# A nanobody against bacterial acylphosphatase

Target, a bacterial acylphosphatase: MLALRFTIQGRVQGVGFRYFVLHHARQLGVKGFVKNLPDGSVLVEAVGNEESVYSLMDLCRQGPPRARITGFLVNDALYTDYEDFIIK

Starting nanobody, numbered sequentially along the chain: QVQLVESGGGSVQAGGSLRLSCAASGSISSFYYMGWFRQAPGKEREGVAALSVHSGYTYYADSVKGRFTVSLDNAKNTVYLQMNSLKPEDTALYYCAALSGYNVEILEASSVDYWGQGTQVTVSA

This is the structural model for those sequences.
Amino acid sequence: MLALRFTIQGRVQGVGFRYFVLHHARQLGVKGFVKNLPDGSVLVEAVGNEESVYSLMDLCRQGPPRARITGFLVNDALYTDYEDFIIK
Amino acid sequence: QVQLVESGGGSVQAGGSLRLSCAASGSISSFYYMGWFRQAPGKEREGVAALSVHSGYTYYADSVKGRFTVSLDNAKNTVYLQMNSLKPEDTALYYCAALSGYNVEILEASSVDYWGQGTQVTVSA
Repeated sequence: MLALRFTIQGRVQGVGFRYFVLHHARQLGVKGFVKNLPDGSVLVEAVGNEESVYSLMDLCRQGPPRARITGFLVNDALYTDYEDFIIK
Repeated sequence: QVQLVESGGGSVQAGGSLRLSCAASGSISSFYYMGWFRQAPGKEREGVAALSVHSGYTYYADSVKGRFTVSLDNAKNTVYLQMNSLKPEDTALYYCAALSGYNVEILEASSVDYWGQGTQVTVSA
């Protein structure tokens, strides 16, 4: 099990990013959340098996077609027992 | 203590193909990304292709998309770069690279923790 938090900076809000993350997280069986932050970034918290969490991380580095990513920060997260992956 | 040894460089005519190999000493599981950079005379090193060791996702510079393929053989601790449809502008010293963290910009030389010594690729018109 792995728990990571991604902070994604750039033109990343209003471009379908949160739905992109939700779709892929559910396909991968990853739990957690995605939300827009007030500073214009997107925050993802991902909990799941290691291969799935790393896959979601690499998908988020690409983002949806309309995104323009200028920064990508990864930190450890707490092992929270999420039931699903949601948009907050 | 990590060593990366490139091989497979050489001279080909435009339109030809080459396959570069990079053998890593020890286990590659401690790296998050491995890949290839190149440096033409008088230019800075630029990222060519990389892959995520753990997820298998690949990254390519726009100039090589559709022509180059990066791959990994876990059993041999070896990363490959298959270069097809080679052009004179692909002429460069090619370096194997390994990144030990994921708080990095993929295909940026400043993100690389370990470099190989390089193998020359020369593409004539």

Every structure and binding outcome described here is a computational prediction, not a measurement.

## CDR2 and the target helix

The first mutant combines Y57R and Y59N in CDR2. Binder Tyr57 rests against target Asp58 and Leu59, while binder Tyr59 hydrogen-bonds to that aspartate and leans on target Arg61. In this binder, the pair is predicted to reduce binding sharply, and the starting design remains the current lead. No reliable bound arrangement emerges. Removing two rings probably strips too much cover from the helix, though their effects cannot be separated.

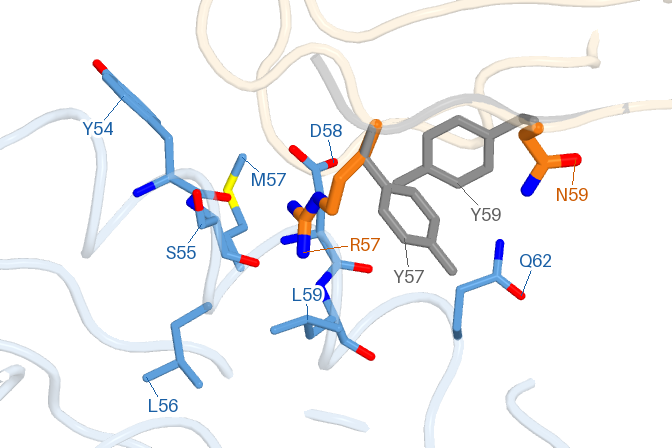
Y57R and Y59N overlaid on the earlier pose near target Asp58, Leu59 and Gln62, with old side chains gray, new ones orange and target residues blue. Each close-up shows one of several predicted models, with close polar atoms joined by dashes; some don't hold up in repeat predictions, and the text doesn't count them.

Next comes S55H. Binder Ser55 touches the target's own Ser55 and hydrogen-bonds to target Asp58. With this mutation, affinity will probably decrease greatly, so the serine stays. The model cannot place the mutant with confidence, suggesting that an imidazole is too bulky where a small hydroxyl reaches the carboxylate.

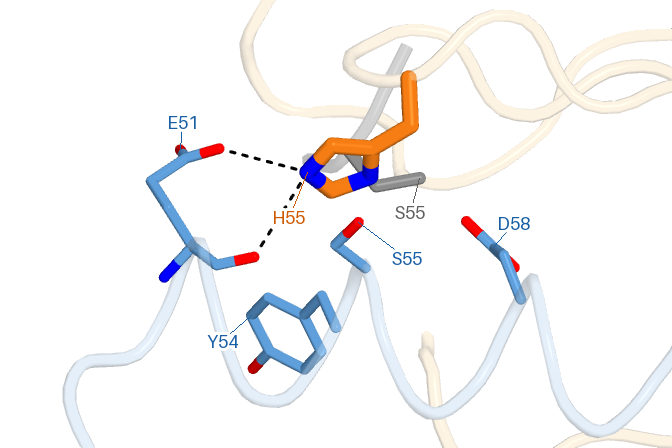
S55H beside target Tyr54, Ser55 and Asp58.

Y32F and Y59W exchange one aromatic for another at two sites. Tyr32, in CDR1, lies against target Tyr54, and binder Tyr59 contacts target Asp58 and Arg61. The mutant is predicted to bind more tightly than the current lead and takes its place. Phe32 keeps the tyrosine contact. Trp59 gives up a hydrogen bond but spreads over target Asp58, Arg61 and Gln62, while binder Ser55 shifts its packing from target Ser55 to Asp58. The broader indole may explain the gain, but neither mutation is tested alone.

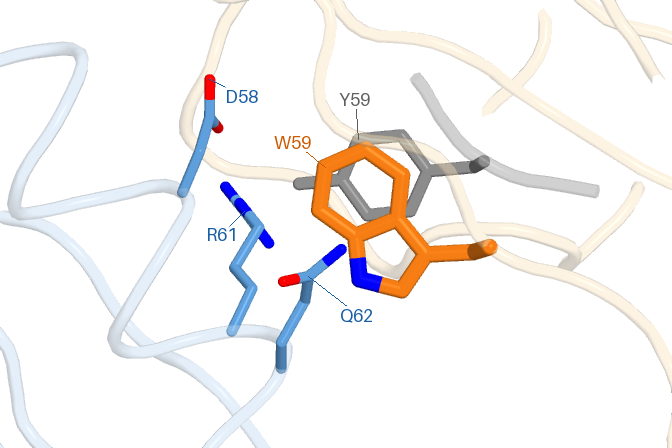
Y59W with target Asp58, Arg61 and Gln62.

S55G and Y57N alter binder Ser55, which hydrogen-bonds to target Asp58, and binder Tyr57, which now covers target Asp58, Leu59 and Gln62. Once they are introduced, the predicted interaction weakens severely, and both are dropped. The binding geometry becomes uncertain. Glycine has no hydroxyl and asparagine offers little surface to a leucine, so either could be responsible.

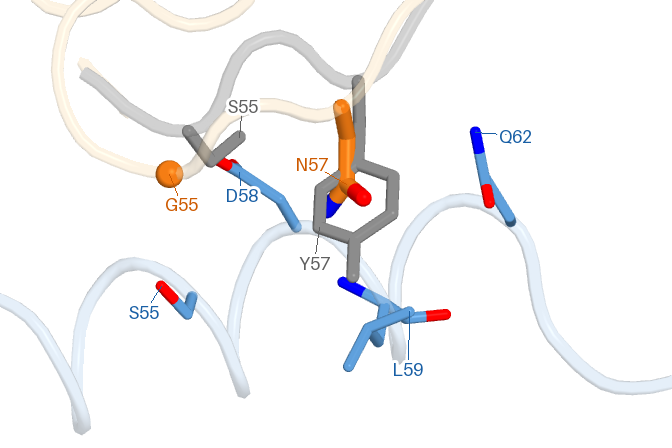
Y57N and S55G near target Ser55, Asp58, Leu59 and Gln62.

## CDR3 and its companion loops

S52V comes with Y102H. Binder Ser52 hydrogen-bonds to target Asp58. Tyr102, in CDR3, nestles among target Leu4, Tyr54, Met57 and Val74, and hydrogen-bonds to Asp76 and, through its backbone, to Arg61. With these mutations in place, the target is expected to be engaged far worse than by the current lead, which stands. No trustworthy complex is found. Valine cannot replace the serine's hydrogen bond, and the smaller, more polar histidine may suit the largely hydrophobic patch poorly.

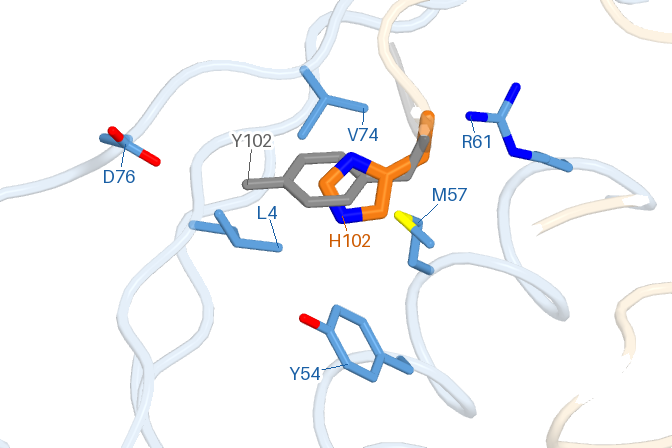
Y102H overlaid on the earlier pose among target Leu4, Tyr54, Met57, Val74 and Asp76.

The next mutant carries Y57F and V104P. Binder Tyr57 lies over target Asp58, Leu59 and Gln62, and the backbone of binder Val104 hydrogen-bonds to target Arg61. This mutant may well bind much less tightly than the current lead, and it is set aside. Its placement is unresolved. Proline restricts the backbone and could distort the loop at Arg61, although the missing tyrosine hydroxyl may also matter.

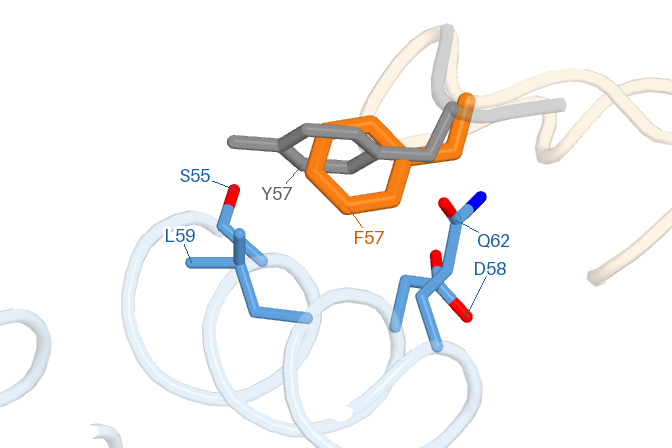
Y57F beside target Asp58, Leu59 and Gln62.

F32R and N103F replace binder Phe32, which touches target Tyr54, and binder Asn103, which sits against target Val74 and hydrogen-bonds to its backbone. In this binder, they are predicted to cut binding heavily, and neither is kept. The model settles on no dependable complex. Phenylalanine cannot reproduce the amide's bond to the strand, and arginine trades a ring contact for a flexible charge; either may contribute.

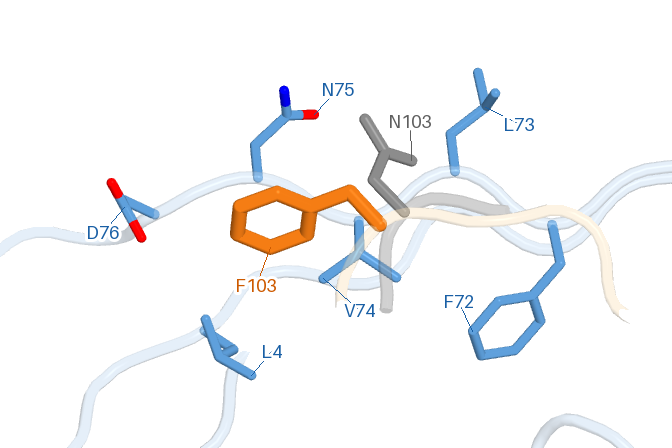
N103F near target Leu73, Val74 and Asp76.

I106Y changes a CDR3 isoleucine that presses against target Arg61. With tyrosine here, affinity will probably fall steeply, so Ile106 is retained. No convincing bound structure results. The longer ring may crowd the arginine, which several binder residues also contact.

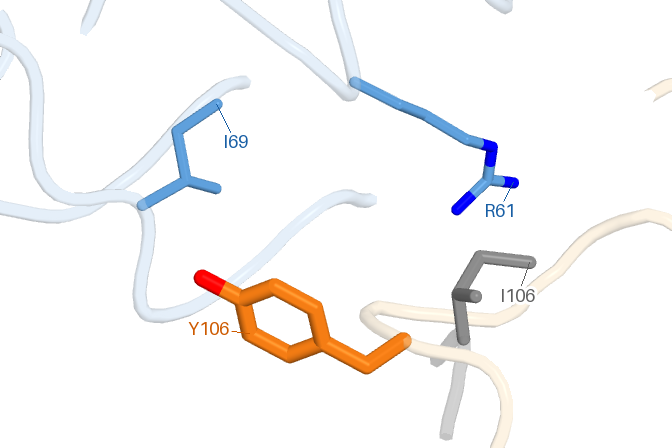
I106Y with target Arg61 and Ile69.

## The helix and the strand around target Gly71

T58H is paired with E105Y. Binder Thr58 hydrogen-bonds through its backbone to target Gln62, and binder Glu105 bonds to the backbone of target Phe72. The modelled complex is less tight than that of the current lead, so neither mutation carries forward. His58 keeps the backbone bond. Tyr105 lies on target Thr70 and Gly71 and hydrogen-bonds to their backbones and that of Phe72. These added contacts do not explain the decline, which could come from either position.

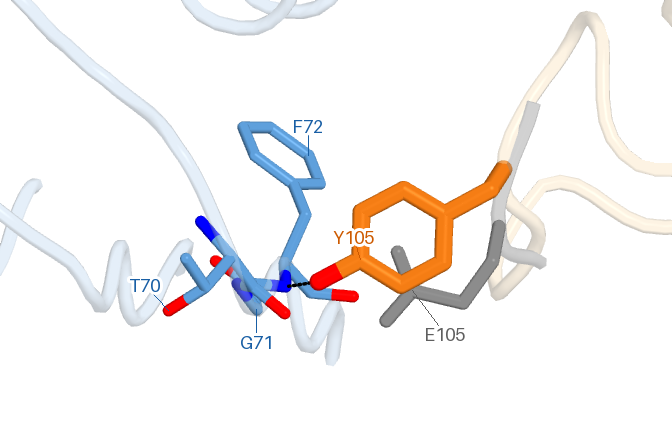
E105Y beside target Thr70, Gly71 and Phe72.

S55T adds a methyl group to the binder serine that touches and hydrogen-bonds to target Asp58. Once it is introduced, the predicted interaction strengthens, and this mutant becomes the current lead. Thr55 preserves the bond and also reaches target Tyr54. Given the histidine result, the site seems to accept a little more bulk if the hydroxyl remains.

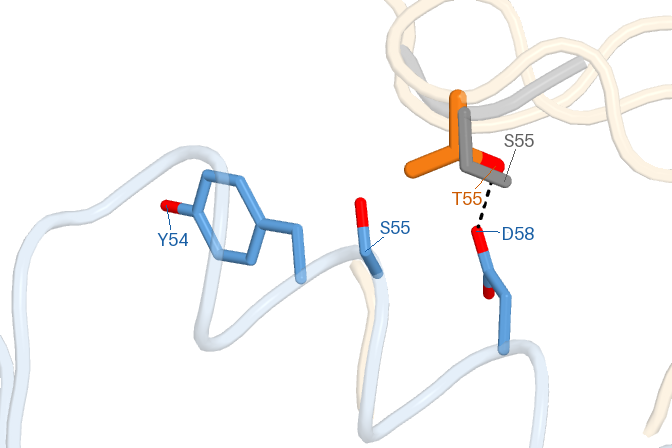
S55T with target Tyr54, Ser55 and Asp58.

L99S and E105F both lie in CDR3. Binder Leu99 has no lasting target contact, while Glu105 hydrogen-bonds to the backbone of target Phe72. With both in place, the target is predicted to be engaged better than by the current lead, and they are adopted. Ser99 also makes no persistent contact. Phe105 loses the hydrogen bond but lies along target Ile69, Thr70, Gly71 and Phe72. Glycine leaves the strand exposed, which plausibly suits a flat ring, though an indirect effect of Ser99 is possible.

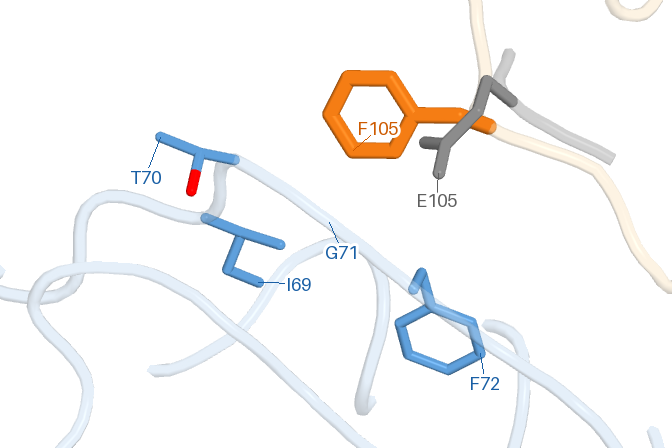
E105F along target Ile69, Thr70, Gly71 and Phe72.

H54T is combined with Y57R in CDR2. Binder His54 now has no consistent target contact, and binder Tyr57 rests on target Asp58 and Leu59. This mutant may well bind far less tightly than the current lead and is discarded. Its position on the target is unclear. Every mutant lacking Tyr57 has fared badly, which points to that residue, but each also carries a second mutation.

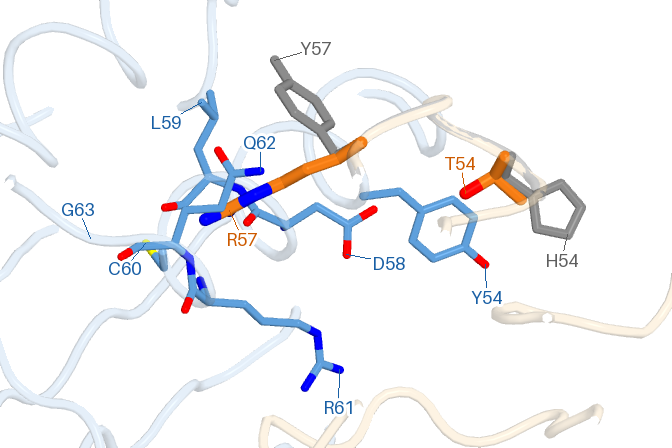
Y57R and H54T overlaid on the earlier pose near target Tyr54, Asp58, Leu59 and Gln62.

F105T replaces the binder ring that spans target Ile69 to Phe72. In this binder, it is predicted to reduce binding, so Phe105 stays. Thr105 makes no sustained contact with the target. Because this is a single mutation, it supports the idea that the ring's coverage of the strand contributes.

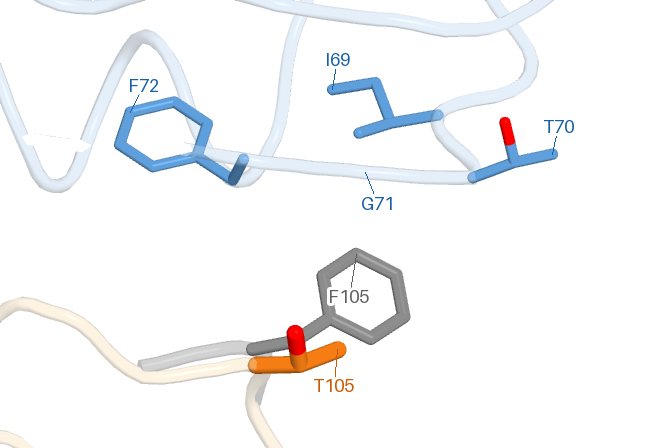
F105T near target Ile69, Thr70, Gly71 and Phe72.

F32V and F105A shrink the binder side chains that touch target Tyr54 and the Ile69 to Phe72 stretch, respectively. With both, affinity will probably decrease greatly, and the current lead is unchanged. Val32 loses its hold on the target, and Ala105 reaches only Thr70 and Gly71. Binder Tyr102 also loses target Leu4, while binder Asn103 shifts its packing from target Val74 to Leu73. Removing both rings appears to loosen neighbouring contacts as well.

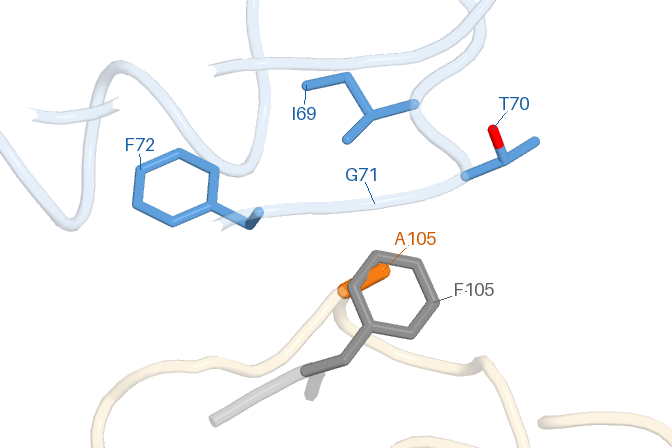
F105A beside target Ile69, Thr70, Gly71 and Phe72.

## Around target Met57 and Arg61

Y102W and N103L alter adjacent CDR3 residues. Tyr102 sits among target Leu4, Tyr54, Met57 and Val74, with a backbone bond to Arg61, and Asn103 bonds to the backbone of target Val74. The complex is predicted to be far less tight than that of the current lead, and the pair is dropped. No credible binding mode appears. Tryptophan may overfill the site, and leucine, like phenylalanine earlier, lacks the asparagine's hydrogen-bonding amide.

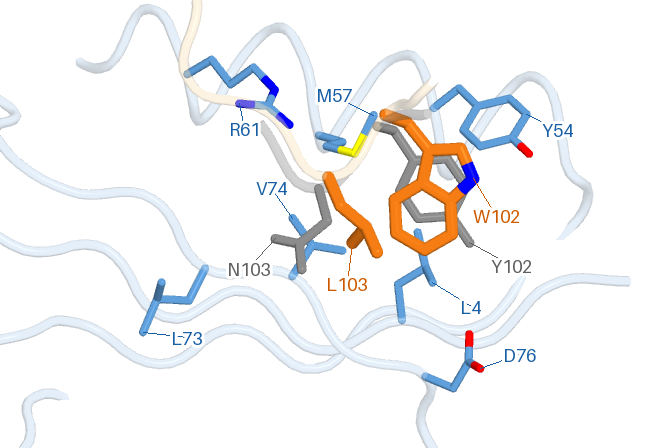
Y102W and N103L among target Leu4, Tyr54, Met57 and Val74.

Y33K replaces a CDR1 tyrosine that lies against target Asp58 and Arg61 and hydrogen-bonds to both. Once it is introduced, the predicted interaction weakens drastically, so Tyr33 remains. The model finds no secure placement. Lysine could pair with the aspartate, but it probably repels the arginine and cannot bridge the two as tyrosine does.

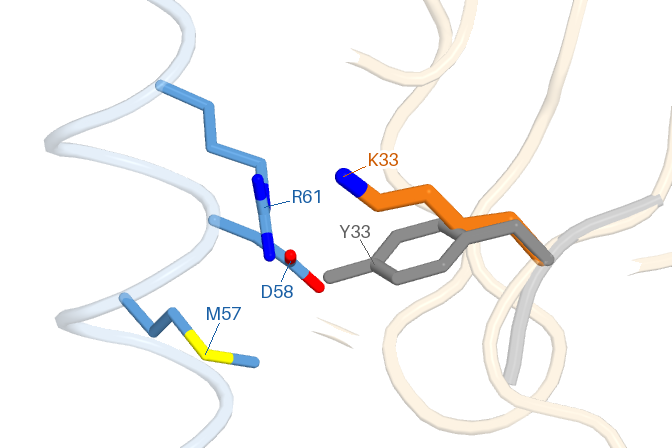
Y33K overlaid on the earlier pose near target Met57, Asp58 and Arg61.

## The whole interface

The best design carries Y32F, S55T, Y59W, L99S and E105F. It is predicted to bind far better than the starting nanobody, with moderate confidence in the modelled interface.

Final sequence: QVQLVESGGGSVQAGGSLRLSCAASGSISSFFYMGWFRQAPGKEREGVAALSVHTGYTWYADSVKGRFTVSLDNAKNTVYLQMNSLKPEDTALYYCAASSGYNVFILEASSVDYWGQGTQVTVSA

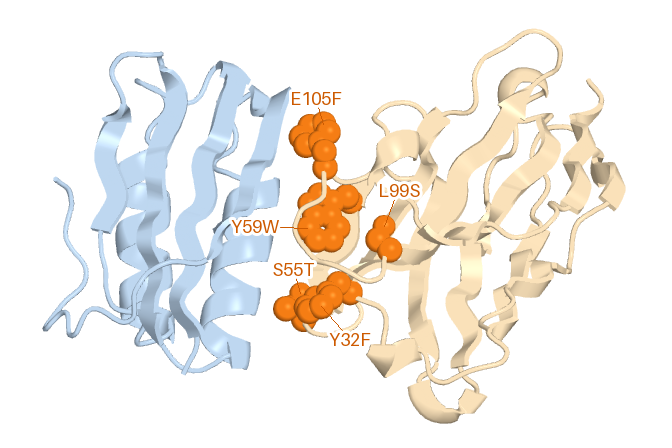
The final complex, with the target pale blue, the binder pale orange and side chains that differ from the start as orange spheres.

On the target helix, the predictions favor hydroxyls around Asp58, supplied by binder Tyr33, Ser52 and Thr55, with Tyr33 also bonding to Arg61. They favor aromatic cover from binder Phe32 on target Tyr54, binder Tyr57 on target Leu59, and binder Trp59 across target Arg61 and Gln62. Binder Val104 and Ile106 complete the surroundings of Arg61 with a backbone bond and an aliphatic contact.

Toward the strands, they favor binder Tyr102 in the hydrophobic patch by target Met57 and Val74, Asn103 bonding to the Val74 backbone, and Phe105 over target Ile69 to Phe72.

The clearest things to avoid, each predicted from a single mutation, are lysine at binder position 33, histidine at 55, threonine at 105 and tyrosine at 106. Paired mutations also caution, less directly, against replacing Ser52, Tyr57, Tyr102 or Asn103, losing the ring at 32, or placing proline at 104.